Client: The site I care about centres on a phenylalanine that both binder helices reach. The target is a DUF1330 domain-containing protein from Pseudovibrio, and the binder is a 72-residue minibinder.

Target: MPKAYWVARVNIKDPDIYRFYMEAAPSVLRKHTGRILARGDKAEQLEGQEYHRHVIVEFDSMEDALNCYHSPEYQTAREFRNGIADVETVIVEGVD

Starting binder: MEDDDEEEEEEKKEIKKIEKLKKMLEVIADFLKDAEEDEDDDDDEIKFYKRIYEEASSEELELLKQLKKKNQ

Modelled complex:
């Protein structure tokens, strides 16, 4: 069964508030089989719109990744960043 | 002149941050209320959100104190 990859790009408007999301989200991801593969500010923007923070999370399946995103636990954490960060998130199925 | 505009702009940013913290506290409270109906008191998510509630409440109080000092 293919893995799934949650890829997020973030521009933080209010770091003091955003830290609450960063405190809450990792345990929710792990509860749904999420494993952080990449996270942080060290990145090289090569083309396209610039984002300052990038996160890649591996899940055991598309179902696990989608269940995580739609869970009450994650949606609660998501509200912390709503309106104080620009976030683009996609879940993409891995190759065999 | 126009140096008062900079103080008002910074004060507006602080008020906006306080409003966001209040909204966060509402969302956490709603989540915790629903979780208490679940009868699973050992859930790690409940423990994390209770801790975050305390942290966000402390940040809100600190900002309110700073705002009161500027207005004295």
């Amino acid at each position: 069964m293919p893995k799934a990859y949650w890829v997020a790009r973030v521009n933080i408007k209010d770091p003091d508030i955003y830290r609450f999301y960063m405190e809450a989200a990792p345990s929710v991801l792990r509860k749904h089989t999420g494993r952080i593969l990449a996270r942080g500010d060290k990145a090289e923007q090569l083309e396209g719109q610039e984002y300052h923070r990038h996160v890649i999370v591996e899940f055991d399946s598309m179902e696990d990744a989608l269940n995580c995103y739609h869970s009450p636990e994650y949606q609660t954490a998501r509200e912390f960043r709503n309106g104080i960060a620009d976030v683009e998130t996609v879940i993409v199925e891995g190759v065999d | 002149m126009e140096d008062d505009d900079e103080e008002e702009e910074e004060e507006k940013k602080e008020i906006k941050k306080i409003e966001k913290l209040k909204k966060m506290l509402e969302v956490i409270a709603d989540f915790l209320k629903d979780a208490e109906e679940d009868e699973d008191d050992d859930d790690d998510e409940i423990k994390f959100y209770k801790r975050i509630y305390e942290e966000a409440s402390s940040e809100e109080l600190e900002l309110l104190k700073q705002l009161k000092k500027k207005n004295q």

Consultant: That is the target's Phe80, which forms a hydrophobic patch with its Ile17 and Phe20. Structures and outcomes here are all computed, not measured, with each effect reflecting how a model rates the interface. Swaps are always in the binder, and each mutant is compared with the incumbent, the best design so far.

Client: Take M24I, V27Y, Y49K and E59Y. Binder Met24 touches target Phe20 and Phe80, Val27 touches Thr76 and Glu79, and Glu59 lies near Asp16. Tyr49 rests on Ala24, Thr76 and Phe80 and hydrogen-bonds to the backbone of Glu73 and Ala77.

Consultant: This mutant is predicted to bind more weakly, with no reliable placement. Lysine cannot reproduce the tyrosine's ring packing, but any of the four swaps could contribute.

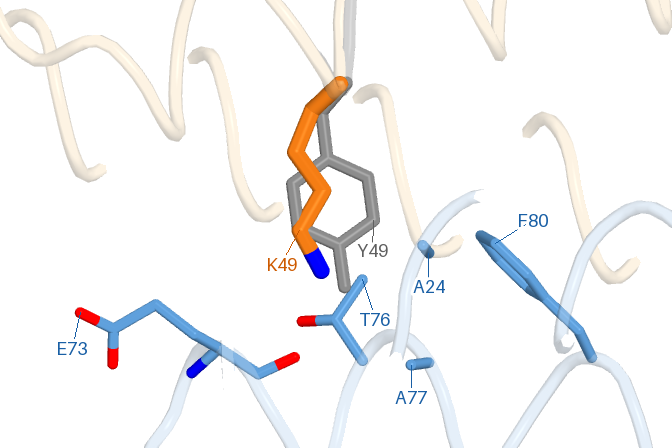
Y49K overlaid on the incumbent's pose near target Glu73, Ala77 and Phe80, with the old side chain gray, the new one orange and target residues blue. The close-ups each come from a single predicted structure, whose polar contacts are dashed; the text goes by what most predictions agree on, which may be fewer bonds.

Client: What about F31I alone? That ring lies against the target's Pro72 and Glu73.

Consultant: It is predicted to impair binding severely, leaving the pose uncertain. Isoleucine is also hydrophobic, so the ring's reach and flat face probably matter. Aromatic rings often stack well on proline.

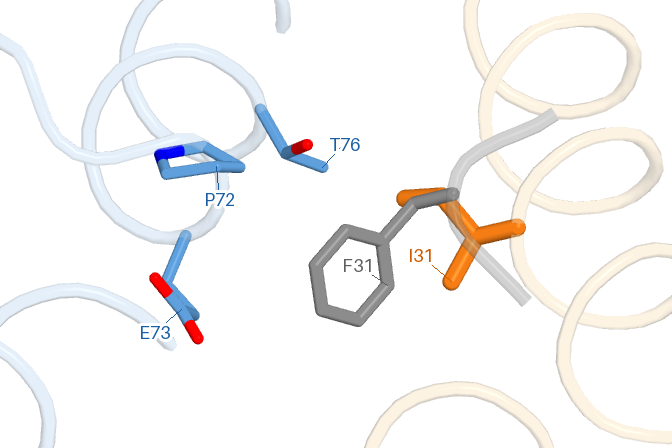
F31I beside target Pro72, Glu73 and Thr76.

Client: And K17R, M24A, F31Q and F48L? Besides the Met24 and Phe31 contacts, binder Lys17 pairs with target Asp16 and touches Ile17, while Phe48 touches Ser27.

Consultant: The set is predicted to diminish binding greatly, and no convincing complex emerges. Losing the Phe31 ring again could be enough, and alanine at 24 probably leaves a hollow.

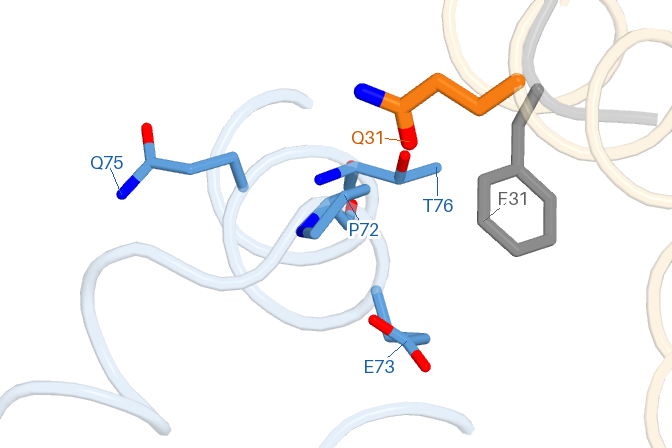
F31Q overlaid on the incumbent's pose near target Pro72, Glu73 and Thr76.

Client: How does A56I fare? The alanine touches only the target's Phe20.

Consultant: It is predicted to improve binding greatly and becomes the incumbent. Isoleucine reaches both Phe20 and Phe80, probably filling space that a methyl group leaves empty. Binder Met24 also gains target Ile17, although binder Glu55 loses its salt bridge to Arg19.

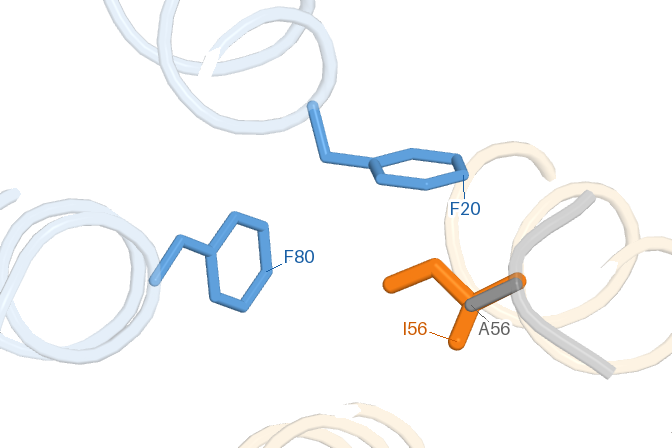
A56I with target Phe20 and Phe80.

Client: Consider I28V, E45A and S58E. Binder Ile28 touches target Phe80, and Ser58 has no lasting contact. Glu45 hydrogen-bonds to Ser27 and lies against Val28, Lys31 and Glu73.

Consultant: Together they are predicted to boost binding, so all three carry forward. Binder Val28 keeps Phe80, Ala45 only grazes Glu73, and Glu58 makes no lasting contact. Removing an acid beside Glu73 may relieve repulsion, though no swap is isolated.

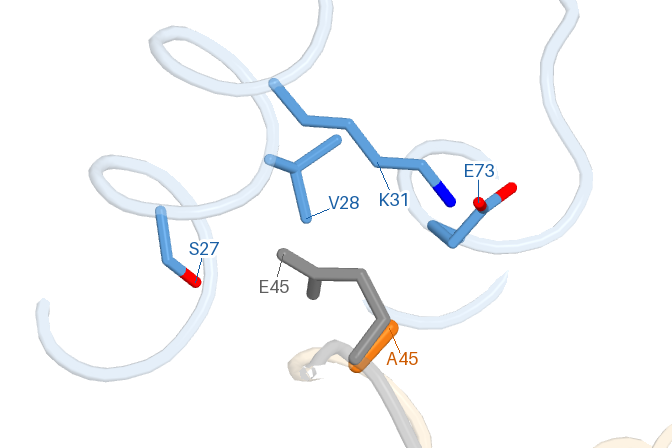
E45A near target Ser27, Val28, Lys31 and Glu73.

Client: What of L21F, F48Y and I52T? Binder Leu21 now touches target Ile17, Phe48 touches Glu23 and Ala24, and Ile52 touches Glu23 and Phe80.

Consultant: The mutant is predicted to bind far more weakly, without a dependable pose. Threonine may cover Phe80 poorly, or the larger residue at 21 may crowd the patch.

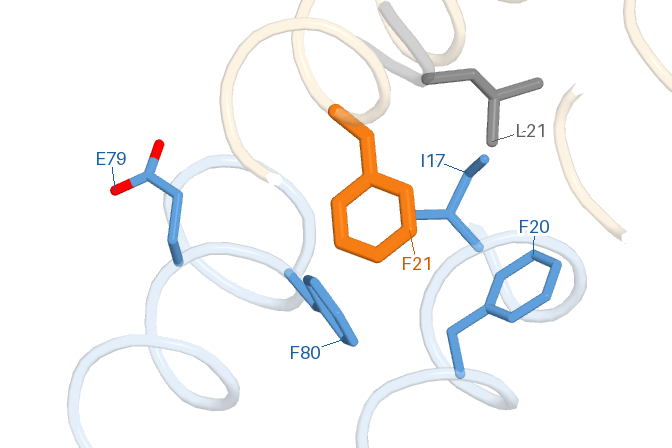
L21F overlaid on the incumbent's pose near target Ile17, Phe20 and Phe80.

Client: Suppose we combine L21Q, A45R, F48A and E59Q. Binder Leu21, Ala45 and Phe48 sit as described, and Glu59 now pairs with target Arg19 and touches Phe20.

Consultant: That is predicted to impair binding heavily, and the placement is unresolved. Two hydrophobic side chains go, while arginine may clash with the target's Lys31. The cause cannot be singled out.

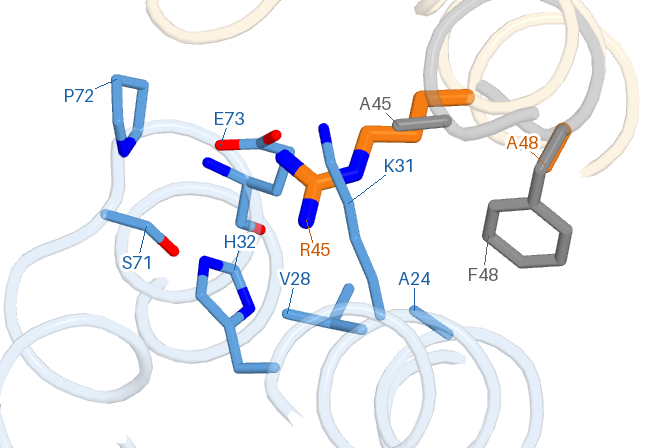
A45R and F48A overlaid on the incumbent's pose near target Ala24, Lys31 and Glu73.

Client: And K20H, M24R and I52R? Binder Lys20 pairs with target Glu79, hydrogen-bonds to the backbone of Glu79 and Asn82, and touches Phe80 and Ile84. Met24 and Ile52 both rest on Phe80.

Consultant: These are predicted to diminish binding sharply, with no trustworthy pose. Two charges in the hydrophobic centre are probably costly, and histidine lacks lysine's reach.

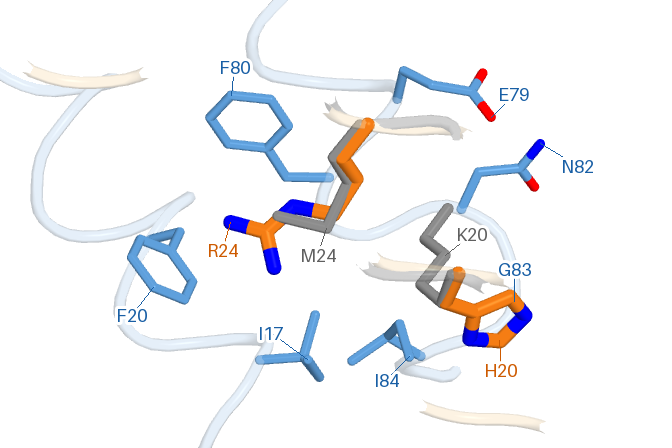
K20H and M24R overlaid on the incumbent's pose near target Phe20, Glu79, Phe80 and Asn82.

Client: How about K17P, F48S, Y49E and E59D? Binder Lys17 now pairs with target Asp14 and Asp16, Phe48 and Tyr49 flank Ala24, and Glu59 pairs with Arg19.

Consultant: This mutant is predicted to bind much more weakly and finds no settled position. Proline may disrupt the first helix, and glutamate at 49 would put an acid near Glu73.

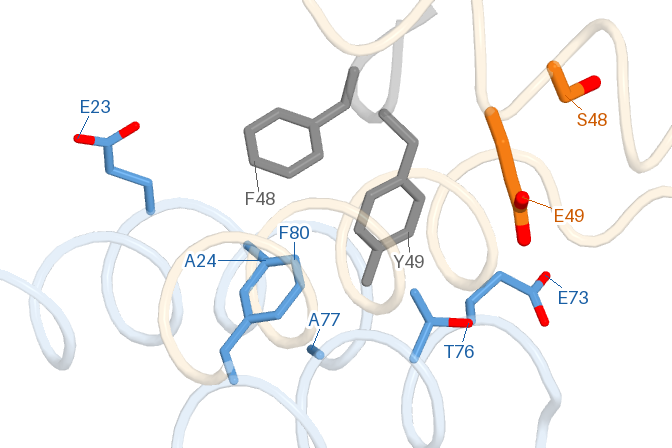
Y49E and F48S overlaid on the incumbent's pose near target Ala24, Glu73 and Phe80.

Client: Take L21Y, V27L, F48A and I56Y. Binder Leu21 touches target Ile17, Val27 touches Thr76 and Glu79, Phe48 touches Glu23 and Ala24, and Ile56 spans Phe20 and Phe80.

Consultant: They are predicted to impair binding. Tyr21 adds Phe20, Leu27 shifts to Phe80, and Ala48 makes little contact. Tyr56 hydrogen-bonds to Arg19 but leaves Phe80, while binder Lys20 loses its backbone bond to Glu79. The bulkier residues may displace a better fit.

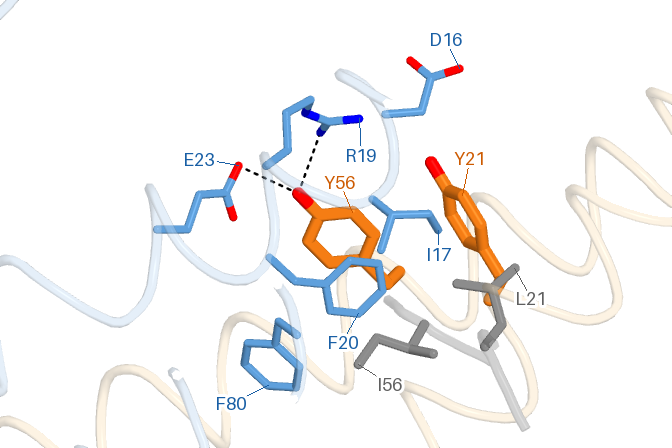
I56Y and L21Y with target Ile17, Arg19, Phe20 and Phe80.

Client: What about K17R, L21R and D43E? Binder Lys17 pairs with the two target aspartates, Leu21 touches Ile17, and Asp43, in the loop, pairs with Lys31.

Consultant: The trio is predicted to diminish binding greatly, and the pose becomes unreliable. Two swaps preserve charge, so I suspect L21R, which brings a charge against hydrophobic Ile17.

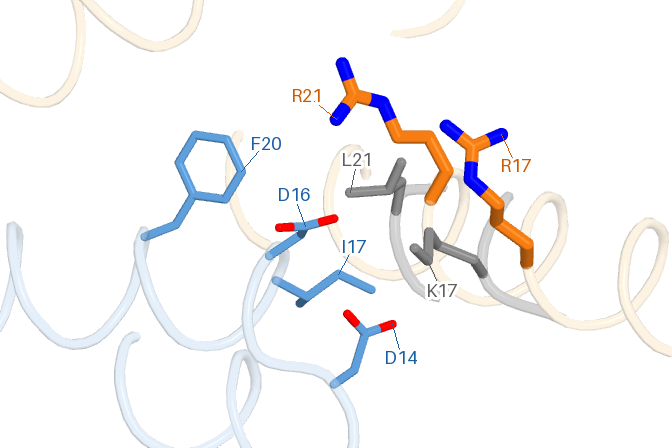
K17R and L21R near target Asp14, Asp16, Ile17 and Phe20.

Client: And V27L, F48L, Y49M and I56Y? Binder Val27 lies on target Thr76 and Glu79, Phe48 on Glu23 and Ala24, and both Tyr49 and Ile56 on Phe80.

Consultant: That mutant is predicted to bind far more weakly, with no credible placement. V27L and I56Y appeared earlier in a mutant that kept a pose, which casts suspicion on Y49M. Methionine lacks tyrosine's hydrogen-bonding hydroxyl.

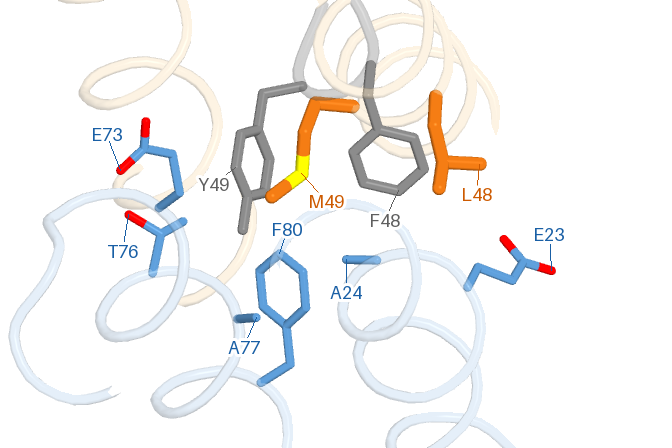
Y49M and F48L near target Ala24, Glu73, Ala77 and Phe80.

Client: Consider K17E, K20I, A45R and Y49K. The binder's lysines pair with target Asp14, Asp16 and Glu79, while Ala45 grazes Glu73 and Tyr49 bonds to its backbone.

Consultant: The combination is predicted to impair binding drastically, and no firm pose results. Glutamate at 17 would face two acids, and the hydrogen bonds from 20 and 49 probably go too.

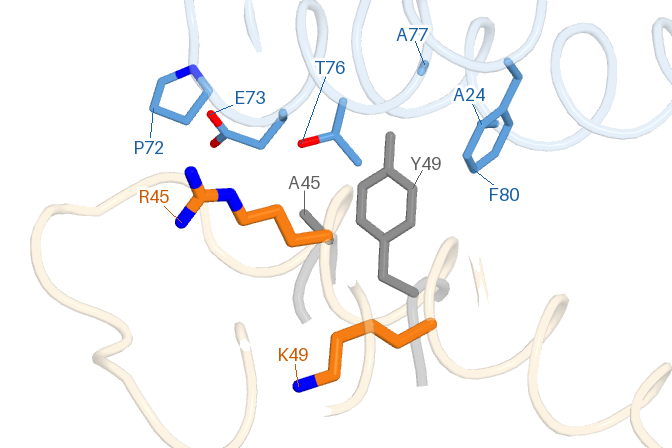
Y49K and A45R overlaid on the incumbent's pose near target Glu73, Thr76 and Phe80.

Client: What does K17R do alone? The lysine pairs with target Asp14 and Asp16 and touches Ile17.

Consultant: It is predicted to leave binding about the same, so the incumbent stays. Arginine keeps all those contacts, suggesting that either positive side chain serves.

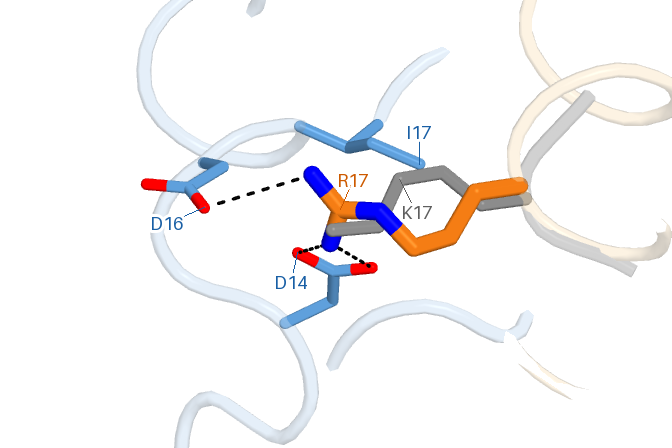
K17R with target Asp14, Asp16 and Ile17.

Client: And K16R, A45Y and E59L? Binder Lys16 has no lasting contact, Ala45 grazes target Glu73, and Glu59 meets Arg19 and Phe20.

Consultant: Predicted binding hardly changes, and these are not kept. Arg16 remains unengaged. Tyr45 bonds to the Ser27 backbone and touches Val28, Lys31 and Glu73, while Leu59 keeps Phe20. The salt bridges from binder positions 43 and 59 disappear, so gains and losses may cancel.

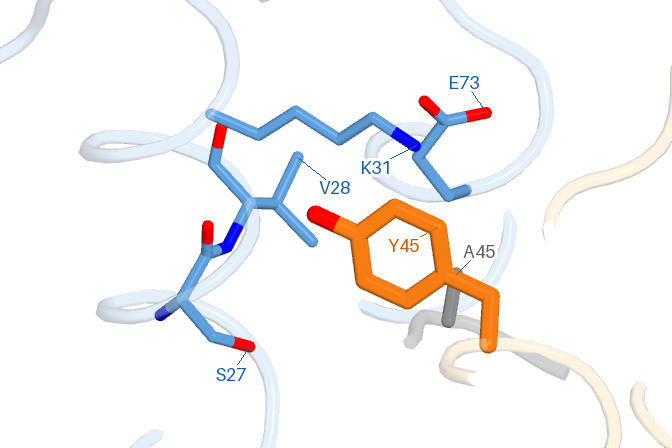
A45Y with target Ser27, Val28, Lys31 and Glu73.

Client: How about K17R, F48L, E59L and L63F? Binder Lys17 meets the target aspartates, Phe48 meets Glu23 and Ala24, Glu59 meets Arg19 and Phe20, and Leu63 has no lasting partner.

Consultant: This mutant is predicted to bind more tightly and becomes the incumbent. Arg17 keeps both salt bridges, Leu48 touches Ala24, Leu59 touches Phe20, and Phe63 stays clear. Binder Lys23 also gains contact with Glu79. K17R alone is neutral, and the contacts do not clearly explain the gain.

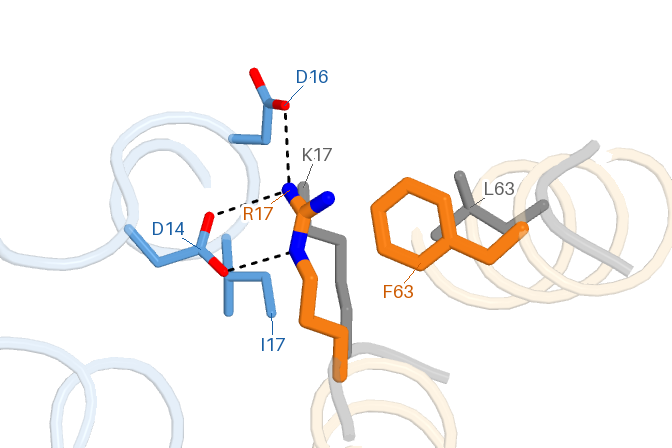
K17R and L63F, with target Asp14, Asp16 and Ile17.

Client: Take V27I, Y49N, E55N and I56M. Binder Val27 and Tyr49 share target Thr76, Glu55 lies near Glu23, and Ile56 spans Phe20 and Phe80.

Consultant: They are predicted to diminish binding severely, leaving the placement in doubt. Asparagine is probably too short to replace Tyr49, although that position never changes alone.

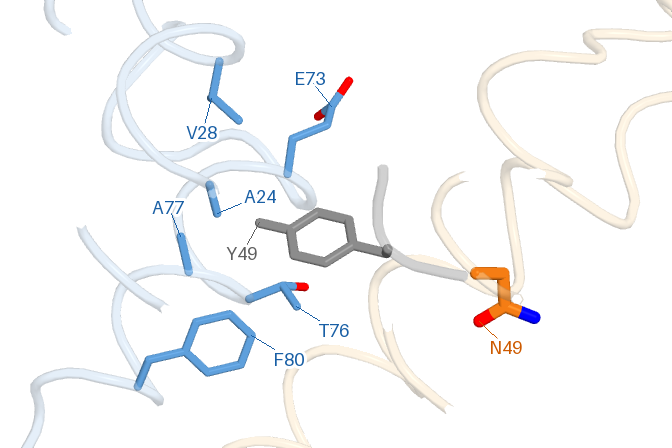
Y49N overlaid on the incumbent's pose near target Glu73, Ala77 and Phe80.

Client: What of I52L, E55L and I56M? Binder Ile52 touches target Glu23, Ala24 and Phe80, Glu55 faces the like charge of Glu23, and Ile56 touches both phenylalanines.

Consultant: The mutant is predicted to bind more weakly. Leu55 reaches Phe20 and Met56 keeps both rings, but Leu52 loses Phe80. Isoleucine's shape may matter more than removing the charge repulsion.

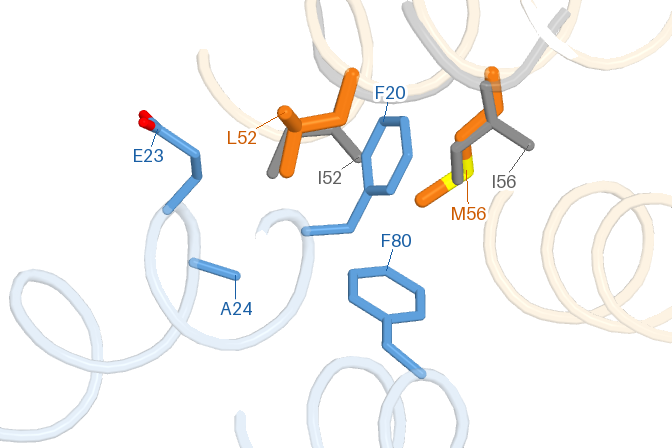
I52L and I56M with target Phe20, Glu23, Ala24 and Phe80.

Client: And K20N, V27T and L59T? Binder Lys20 bonds to target Glu79 and Asn82, Val27 touches Thr76 and Glu79, and Leu59 touches Phe20.

Consultant: These are predicted to impair binding greatly, with no reliable pose. Asparagine cannot form lysine's salt bridge, and the threonines probably weaken hydrophobic packing.

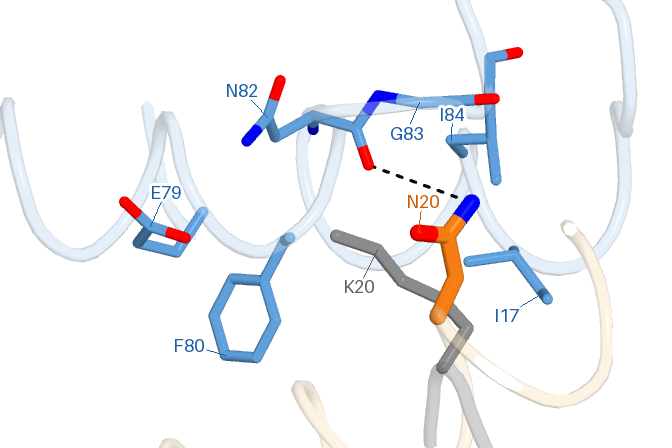
K20N near target Glu79, Asn82 and Ile84.

Client: Which design comes out best overall?

Consultant: The one carrying K17R, I28V, E45A, F48L, A56I, S58E, E59L and L63F. It is predicted to bind far more tightly than the start, and its modelled interface is confident.

Final binder: MEDDDEEEEEEKKEIKRIEKLKKMLEVVADFLKDAEEDEDDDDDAIKLYKRIYEEISELELEFLKQLKKKNQ

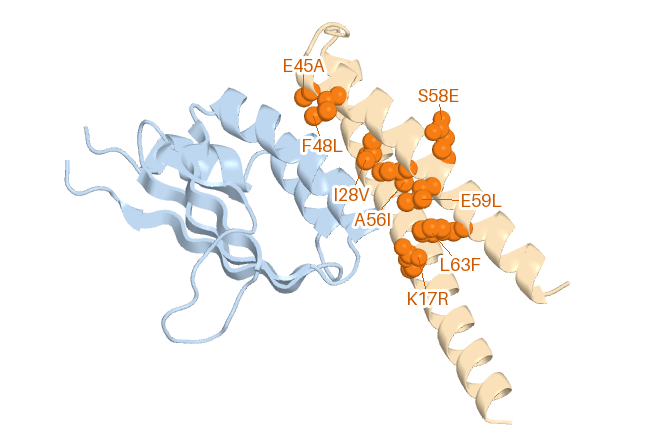
The final complex, with the target pale blue, the binder pale orange and side chains that differ from the start as orange spheres.

Client: So what does this target want from a binder?

Consultant: The predictions favor close hydrophobic cover of target Ile17, Phe20 and Phe80, supplied by binder Leu21, Met24, Val28, Ile52, Ile56 and Leu59. The clearest single-swap evidence supports isoleucine over alanine at 56, and phenylalanine over isoleucine at 31, against target Pro72.

They also favor binder Tyr49 for its ring and backbone hydrogen bonds, lysine at 20 for target Glu79 and Asn82, and either positive residue at 17 for Asp14 and Asp16. Binder positions 45 and 48 appear more tolerant. The predictions disfavor charged or polar residues in the hydrophobic centre, extra bulk at 21 and 56, and replacing Tyr49, though those warnings rest on mutants with several swaps.